# Designing a minibinder against a TIGR01841 family phasin

The target is a TIGR01841 family phasin from Phyllobacteriaceae.

Target sequence: MMQSFEDTNKLGKEYMDSGLTSAAALSKGFQAIAVETTEFSKKSFETATAAVEKLVAAKSLDTAIEVQSDYAKQAYEAFVAEATKLSDLYADLVKDAYKPFESVVSKTV

Starting binder: SLPPGSPGWNRYLRNLRRFLRRLRKLKEIAINEGLNTIDEIRVIIARIEAARDGDGVEEVAELIEAVAARMRERRARIRELIREIAAD

Structure prediction before any mutation:
Amino acid sequence: MMQSFEDTNKLGKEYMDSGLTSAAALSKGFQAIAVETTEFSKKSFETATAAVEKLVAAKSLDTAIEVQSDYAKQAYEAFVAEATKLSDLYADLVKDAYKPFESVVSKTV
Amino acid sequence: SLPPGSPGWNRYLRNLRRFLRRLRKLKEIAINEGLNTIDEIRVIIARIEAARDGDGVEEVAELIEAVAARMRERRARIRELIREIAAD
Repeated sequence: MMQSFEDTNKLGKEYMDSGLTSAAALSKGFQAIAVETTEFSKKSFETATAAVEKLVAAKSLDTAIEVQSDYAKQAYEAFVAEATKLSDLYADLVKDAYKPFESVVSKTV
Repeated sequence: SLPPGSPGWNRYLRNLRRFLRRLRKLKEIAINEGLNTIDEIRVIIARIEAARDGDGVEEVAELIEAVAARMRERRARIRELIREIAAD
């Protein structure tokens, strides 16, 4: 009775500690994503603002089309790079969130 | 055609300048809300670490849910502002 109660309590504590460690890892991973997306947003608005300022200064339709084409290329390349960074951050987040449970899950099989 | 100085060209420039003002405003809002999210996640991390040393697990779960709800509201607000700008 006492031995069975202690084993249940010990497993419950290990699960709680793993859950808190996983929640911390999730929170740190989401913080990294929030930092990256905020920085990307800042750069994206600065690039878009510069493009619009060039459009306001444009003296011809041909110049305006060139400005829009250059911006579209820059925006596409930046978006692809950002998607890659975010994919890596999400992969790290999932791995780090599961890692604390690896030992606990093995023992309960 | 649309020569510089024409009514059509002047309307185009006014629309661009209006768009520029809206874009700057959206940037300020988006950056500030991003910084608020980073701060709230820092608080969550501190609460989780404190809970590992003692009680408070339920308070951590409640904080995470409250922060998640605020993050959803921020994203919805940003999406709406973007739609308004794109509609122009």

All structures and effects described here are predicted by computation, and none has been checked in the laboratory.

## Along the binder's first helix

The first candidate, I38T+R42L+V57D, has lower predicted affinity than the starting design, which remains the template, the best design so far. In the template, binder I38 lies against target Q31, A34 and V35, binder R42 grazes Q31, and binder V57, on the second helix, meets target M16 and L20. The candidate cannot be placed reliably on the target, so its contacts are unknown. Threonine and aspartate plausibly suit these largely nonpolar sites poorly, since burying a polar group means stripping away its water.

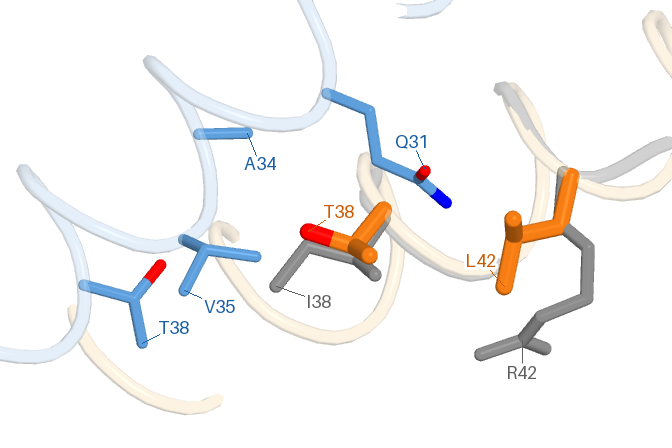
I38T and R42L overlaid on the template's pose near target Q31, A34, V35 and T38, with old side chains gray, new ones orange and target residues blue. Dashes in these pictures mark polar contacts in a single prediction; the text counts only contacts that most of the models share.

With Y12E+L16F+I38P, the modelled interaction gets weaker. Binder L16 normally rests on target L55 and V56, while binder Y12 only brushes target L55 and A64. No dependable arrangement emerges for the candidate. Proline could disturb the backbone at position 38, which hydrogen-bonds to target Q31, and phenylalanine may fit the leucine's space badly.

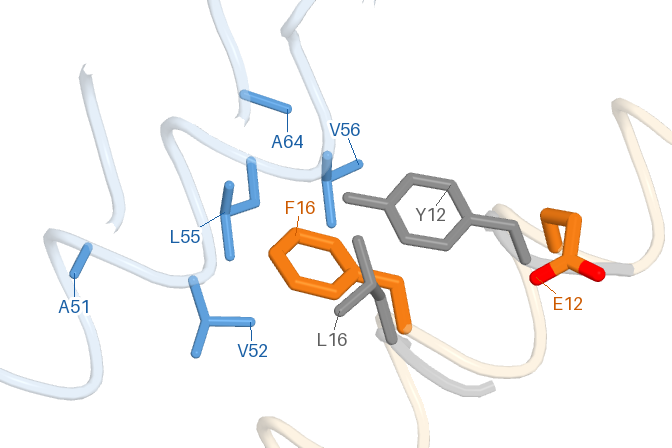
L16F and Y12E superimposed on the template's pose, beside target V52, L55, V56 and A64.

R24K+I41V+I48M is computed to be unfavorable. In the template, binder R24 forms a salt bridge with target E53, binder I41 contacts target S27, F30 and Q31, and binder I48 covers target L20, A23 and A24. Each swap preserves charge or hydrophobic character, yet the binding geometry becomes uncertain. Side-chain shape and reach may therefore matter at one or more of these sites.

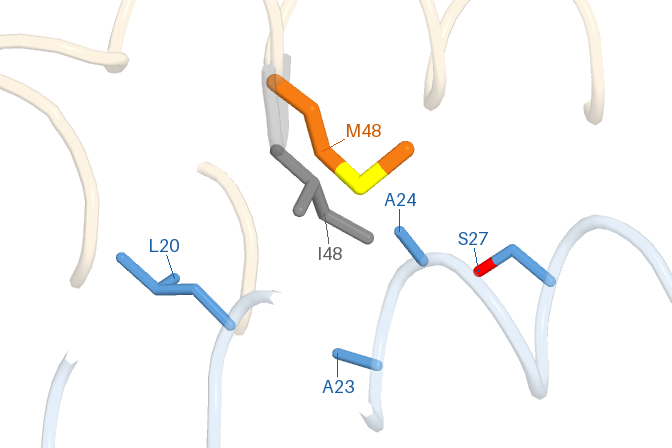
I48M laid onto the template's pose, with target L20, A23, A24 and S27.

For F19L+I31V, predicted affinity is much higher. Binder L19 keeps the contact that phenylalanine makes with target V52. Binder V31 retains target K42 but gives up the isoleucine's contacts with T38 and S41. Elsewhere, binder L16, K27 and I45 gain packing against target V52, E46 and Q31, respectively, while binder R17 leaves target V56 and binder V57 leaves target L20. Smaller side chains may let the helix settle more comfortably, although neither swap is tested alone. This candidate becomes the template.

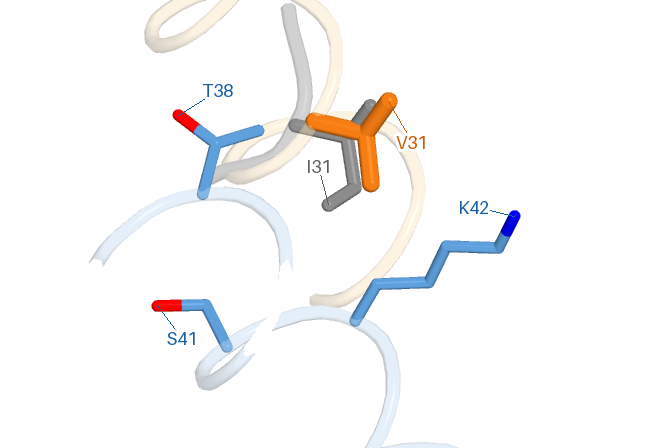
I31V beside target T38, S41 and K42.

L13I+K27W+V31A+I38V is predicted to be severely damaging. Binder K27 in the template lies along target F45 and E46 and pairs with the charge of E46, something tryptophan cannot do. The swaps at 31 and 38 trim side chains facing target K42 and the Q31, A34 and V35 patch, and L13I changes the branching next to target V56. Without a trustworthy model of the complex, all remain possible causes.

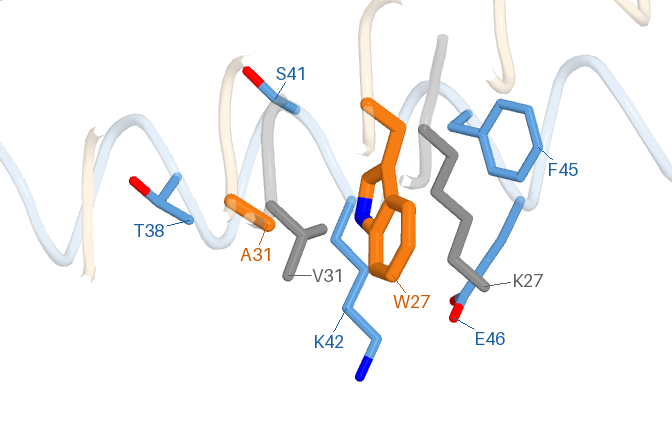
K27W and V31A overlaid on the template's pose, near target K42, F45 and E46.

The pair N36A+V43A lowers predicted affinity. Neither binder position touches the target consistently, before or after. A contact between binder A51 and target L20 disappears, but the contacts offer no direct explanation for the result.

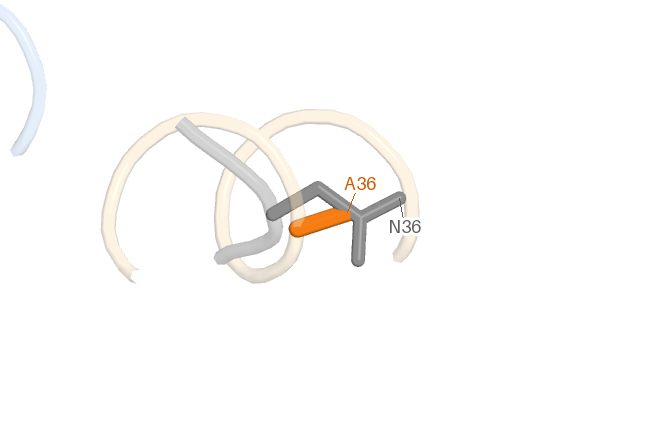
N36A, with no target residue near enough to be drawn.

## The target surfaces around V56, F45 and A24

L13K+L26Y weakens the modelled interaction. Binder K13 keeps the leucine's contact with target V56 and adds hydrogen bonds to the backbone of target L55, V56 and A58. Binder Y26 sits against target F45, as leucine does. Binder W9, R17 and L23 gain contacts, but farther along the helix I41 loses target S27 and F30. Gains at one end of a long interface may be paid for at the other.

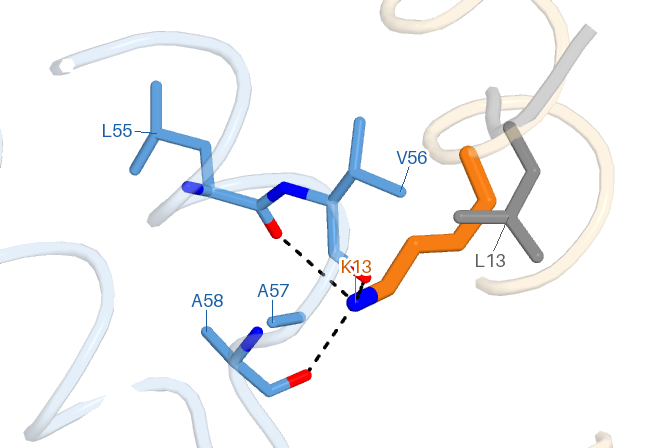
L13K with target L55, V56, A57 and A58.

Predicted affinity falls sharply with I44Y+I45M+I48F+E49K. In the template, binder I44 skims target S27, binder I45 lies on target S27, K28 and Q31, and binder I48 meets target A23 and A24. The candidate's placement is unresolved, but aromatic rings may be too bulky where the helices approach across such small residues. E49K also replaces the salt-bridge partner of target K28 with a like charge.

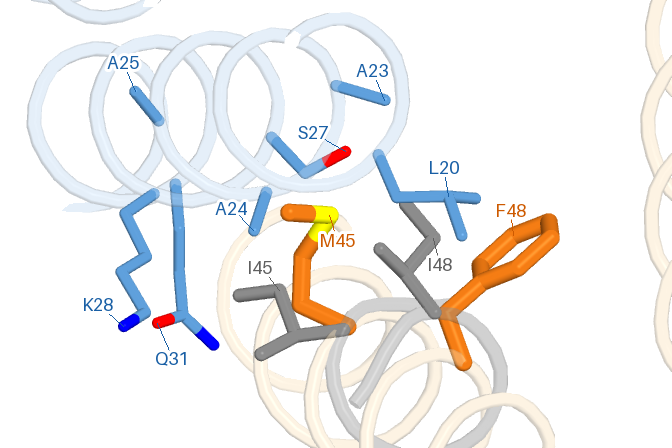
I48F and I45M superimposed on the template's pose, facing target A23, A24, S27, K28 and Q31.

The candidate L13K+L26Y+A66E is computed to be unfavorable. Binder K13 again reaches the target backbone at L55, V56 and A58, and Y26 again meets target F45. Position 66, on the second helix, has no lasting contact as either residue. This time the losses are binder A51 against target L20 and binder R52 against target T21, once more far from the new hydrogen bonds.

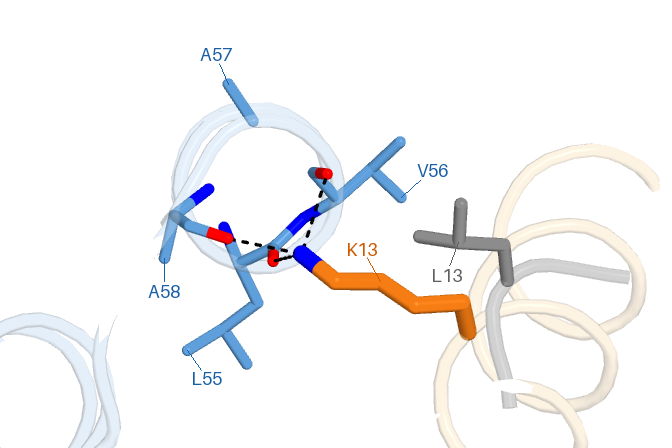
L13K next to the target stretch from L55 to A58.

With L16A+I44P+A51L+I64V, the modelled interaction gets far weaker. Binder L16 spans target V52, L55 and V56, a hydrophobic patch that alanine is probably too short to cover. Proline at 44 removes a backbone hydrogen-bond donor within the helix, and leucine at 51 may crowd target L20. Binder I64 has no regular contact to lose. These are inferences from the template, because the candidate has no well-defined bound position.

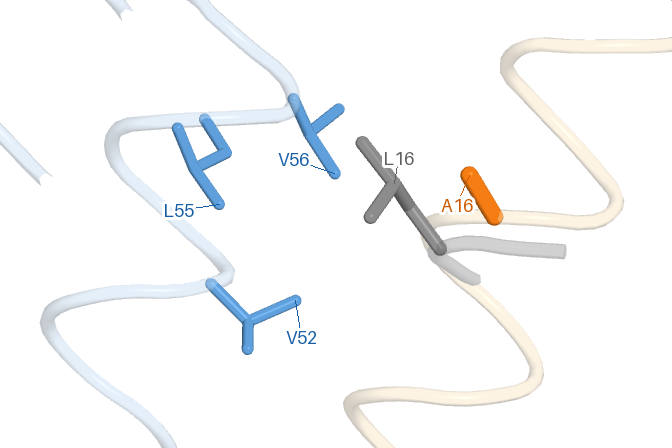
L16A laid onto the template's pose, opposite target V52, L55 and V56.

L13K+E40D+A68K is predicted to be advantageous and becomes the template. Where leucine only rests on target V56, binder K13 also hydrogen-bonds to the backbone of target L55, V56 and A58. A target helix gives way to a loop here, and the free carbonyl groups at a helix end are natural partners for lysine. Binder W9 gains target K59 and S60, binder R17 regains target V56, and nothing is lost elsewhere. Binder D40 and K68 make no stable contact, so K13 is the most visible explanation, though it is not isolated.

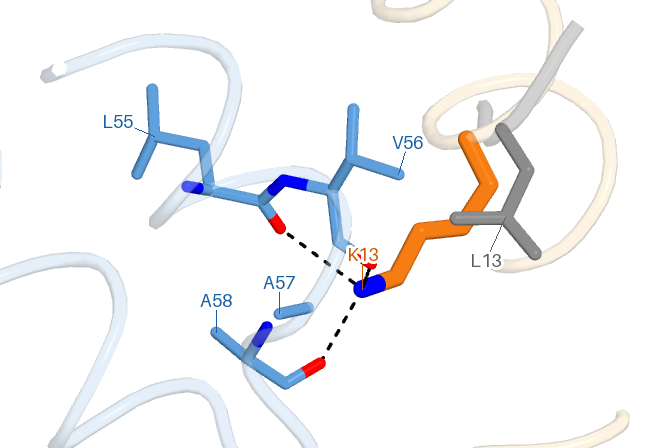
L13K alongside target residues L55, V56, A57 and A58.

N10R+L26Y+A66E gives much lower predicted affinity. Binder positions 10 and 66 stay off the target, and tyrosine preserves the contact of position 26 with target F45. On the second helix, binder V60 and M71 pick up target L20 and F30, while binder A51 and R52 lose target L20 and T21, respectively. This suggests a shift in how the binder sits, but hardly explains so large a drop.

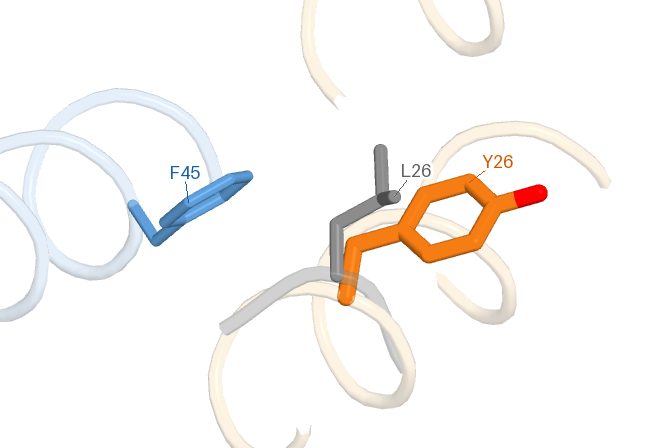
L26Y beside target F45.

## The middle of the interface and its margins

G8S+T37V+K68A is predicted to be tolerated, with essentially no change, and the template is kept. Binder position 37 only grazes target A34, whether as threonine or as the similarly shaped valine, and positions 8 and 68 have no persistent partner. Since reverting K68 carries no evident cost here, that lysine probably contributes little to the earlier gain.

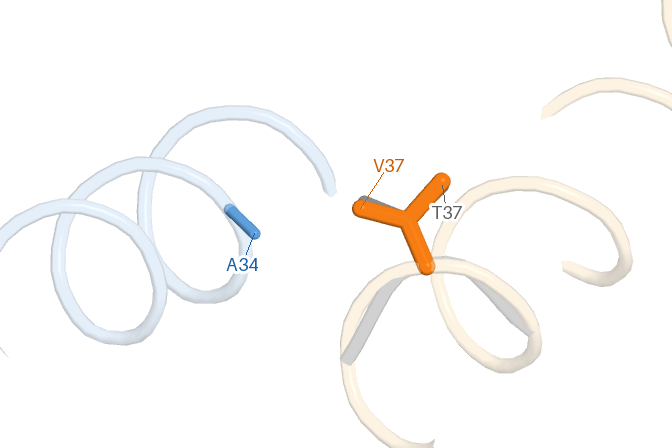
T37V near target A34.

K13L+L23K+R42I+A51K is computed to be strongly unfavorable. Binder L23 occupies a nonpolar surface formed by target F45, A48 and V52, and binder A51 touches target L20, so both new lysines would bring charge against hydrophobic groups. K13L removes the amine that bonds to the target backbone, whereas R42I alters only a marginal contact with target Q31. Buried charge is a likely cause, though the modelled complex is too uncertain to show it.

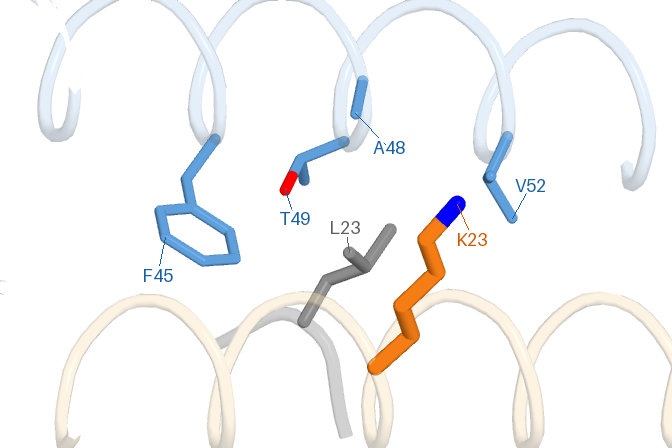
L23K overlaid on the template's pose, among target F45, A48, T49 and V52.

With R22K+L26Y+N36A+M71R, the modelled interaction gets stronger, and all four swaps pass into the template. Only binder position 26 steadily touches the target, meeting F45 before and after, and binder I48 loses target L20. The contacts do not account for the gain. An aromatic pairing with F45 is chemically reasonable, but L26Y and N36A each appear in candidates with lower predicted affinity, so any value they have seems to depend on the accompanying swaps.

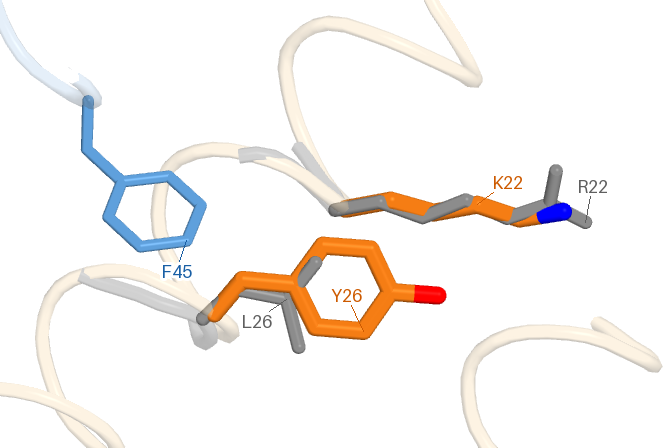
L26Y and R22K, shown with target F45.

Predicted affinity is lower for K22F+Y26L+V31I+L35Q. The restored binder residues L26 and I31 still meet target F45 and K42, and position 22 remains out of contact. Glutamine at 35 loses the leucine's light touch on target T38, and binder R52 slips from target T21. The result is consistent with a preference for Y26 and V31 in this template, without establishing either.

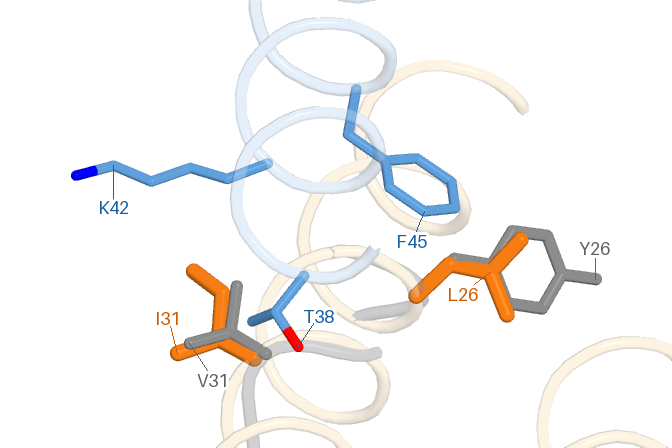
V31I and Y26L with target T38, K42 and F45.

## The target patch facing binder position 16

L16K+E49K+A51F is predicted to be highly damaging. Lysine at 16 would put a charge on target V52, L55 and V56, and lysine at 49 would turn attraction to target K28 into repulsion. Phenylalanine adds bulk where binder A51 just reaches target L20. No reliable binding mode is found, and the effects cannot be separated.

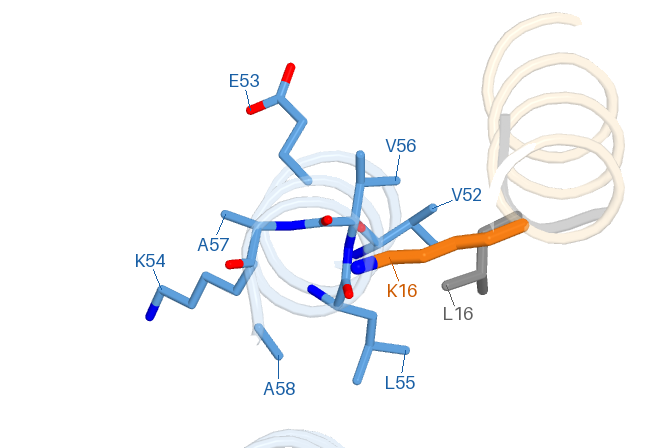
L16K superimposed on the template's pose, beside target V52 through A58.

L16W+L23E+Y26A+I45E greatly weakens the modelled interaction. Binder W16 keeps target L55 but trades V52 and V56 for target Q68 and Y71. Binder E23 abandons the leucine's site on target F45, A48 and V52 and hydrogen-bonds to Y71. Binder A26 no longer reaches F45, and binder E45 retains only target S27. Binder W9 and Y12 move onto target L61, while binder L19 and L20 lose target V52 and T49. The binder appears to slide toward another face of the target, where the new contacts fail to compensate.

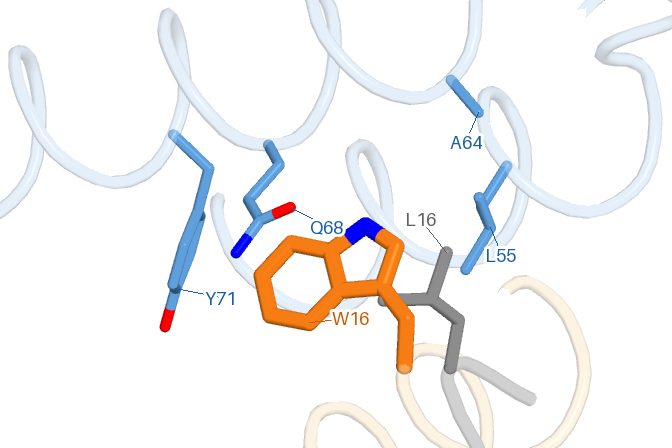
L16W with the template laid onto the candidate's pose, near target L55, A64, Q68 and Y71.

## The whole interface

The best design overall comes from R22K+L26Y+N36A+M71R, built on F19L+I31V and L13K+E40D+A68K. Its predicted affinity is much higher than that of the starting binder, and its interface is modelled with confidence.

Final binder: SLPPGSPGWNRYKRNLRRLLRKLRKYKEIAVNEGLATIDDIRVIIARIEAARDGDGVEEVAELIEAVKARRRERRARIRELIREIAAD

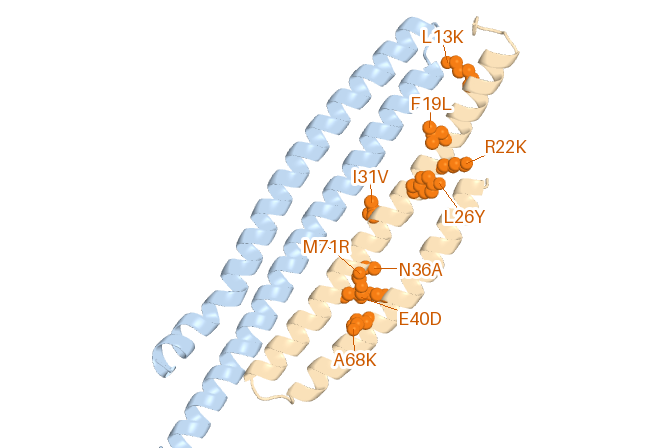
The final complex, with the target pale blue, the binder pale orange and side chains that differ from the start as orange spheres.

The predictions favor a long binder helix bearing a stripe of mostly medium-sized hydrophobic side chains. Leucines at 16, 19, 20 and 23 cover the target from F45 to V56, and isoleucines at 38, 41, 45 and 48 follow it from A23 to V35. Leucine at 19 and valine at 31 are favored as a pair over their larger predecessors. Position 26 reaches target F45 as leucine or tyrosine, with the better choice apparently depending on context.

Charged residues are favored where they have partners. Binder R24, K27 and E49 pair with target E53, E46 and K28, and binder K13 can cap the target helix near V56, though its bonds alone do not guarantee a predicted gain.

The models disfavor combinations that put charge into the hydrophobic stripe, proline into the helix, bulky rings at positions 16 or 48, or lysine opposite target K28. Because every candidate carries several swaps, these preferences are firmer as a pattern than for any single residue.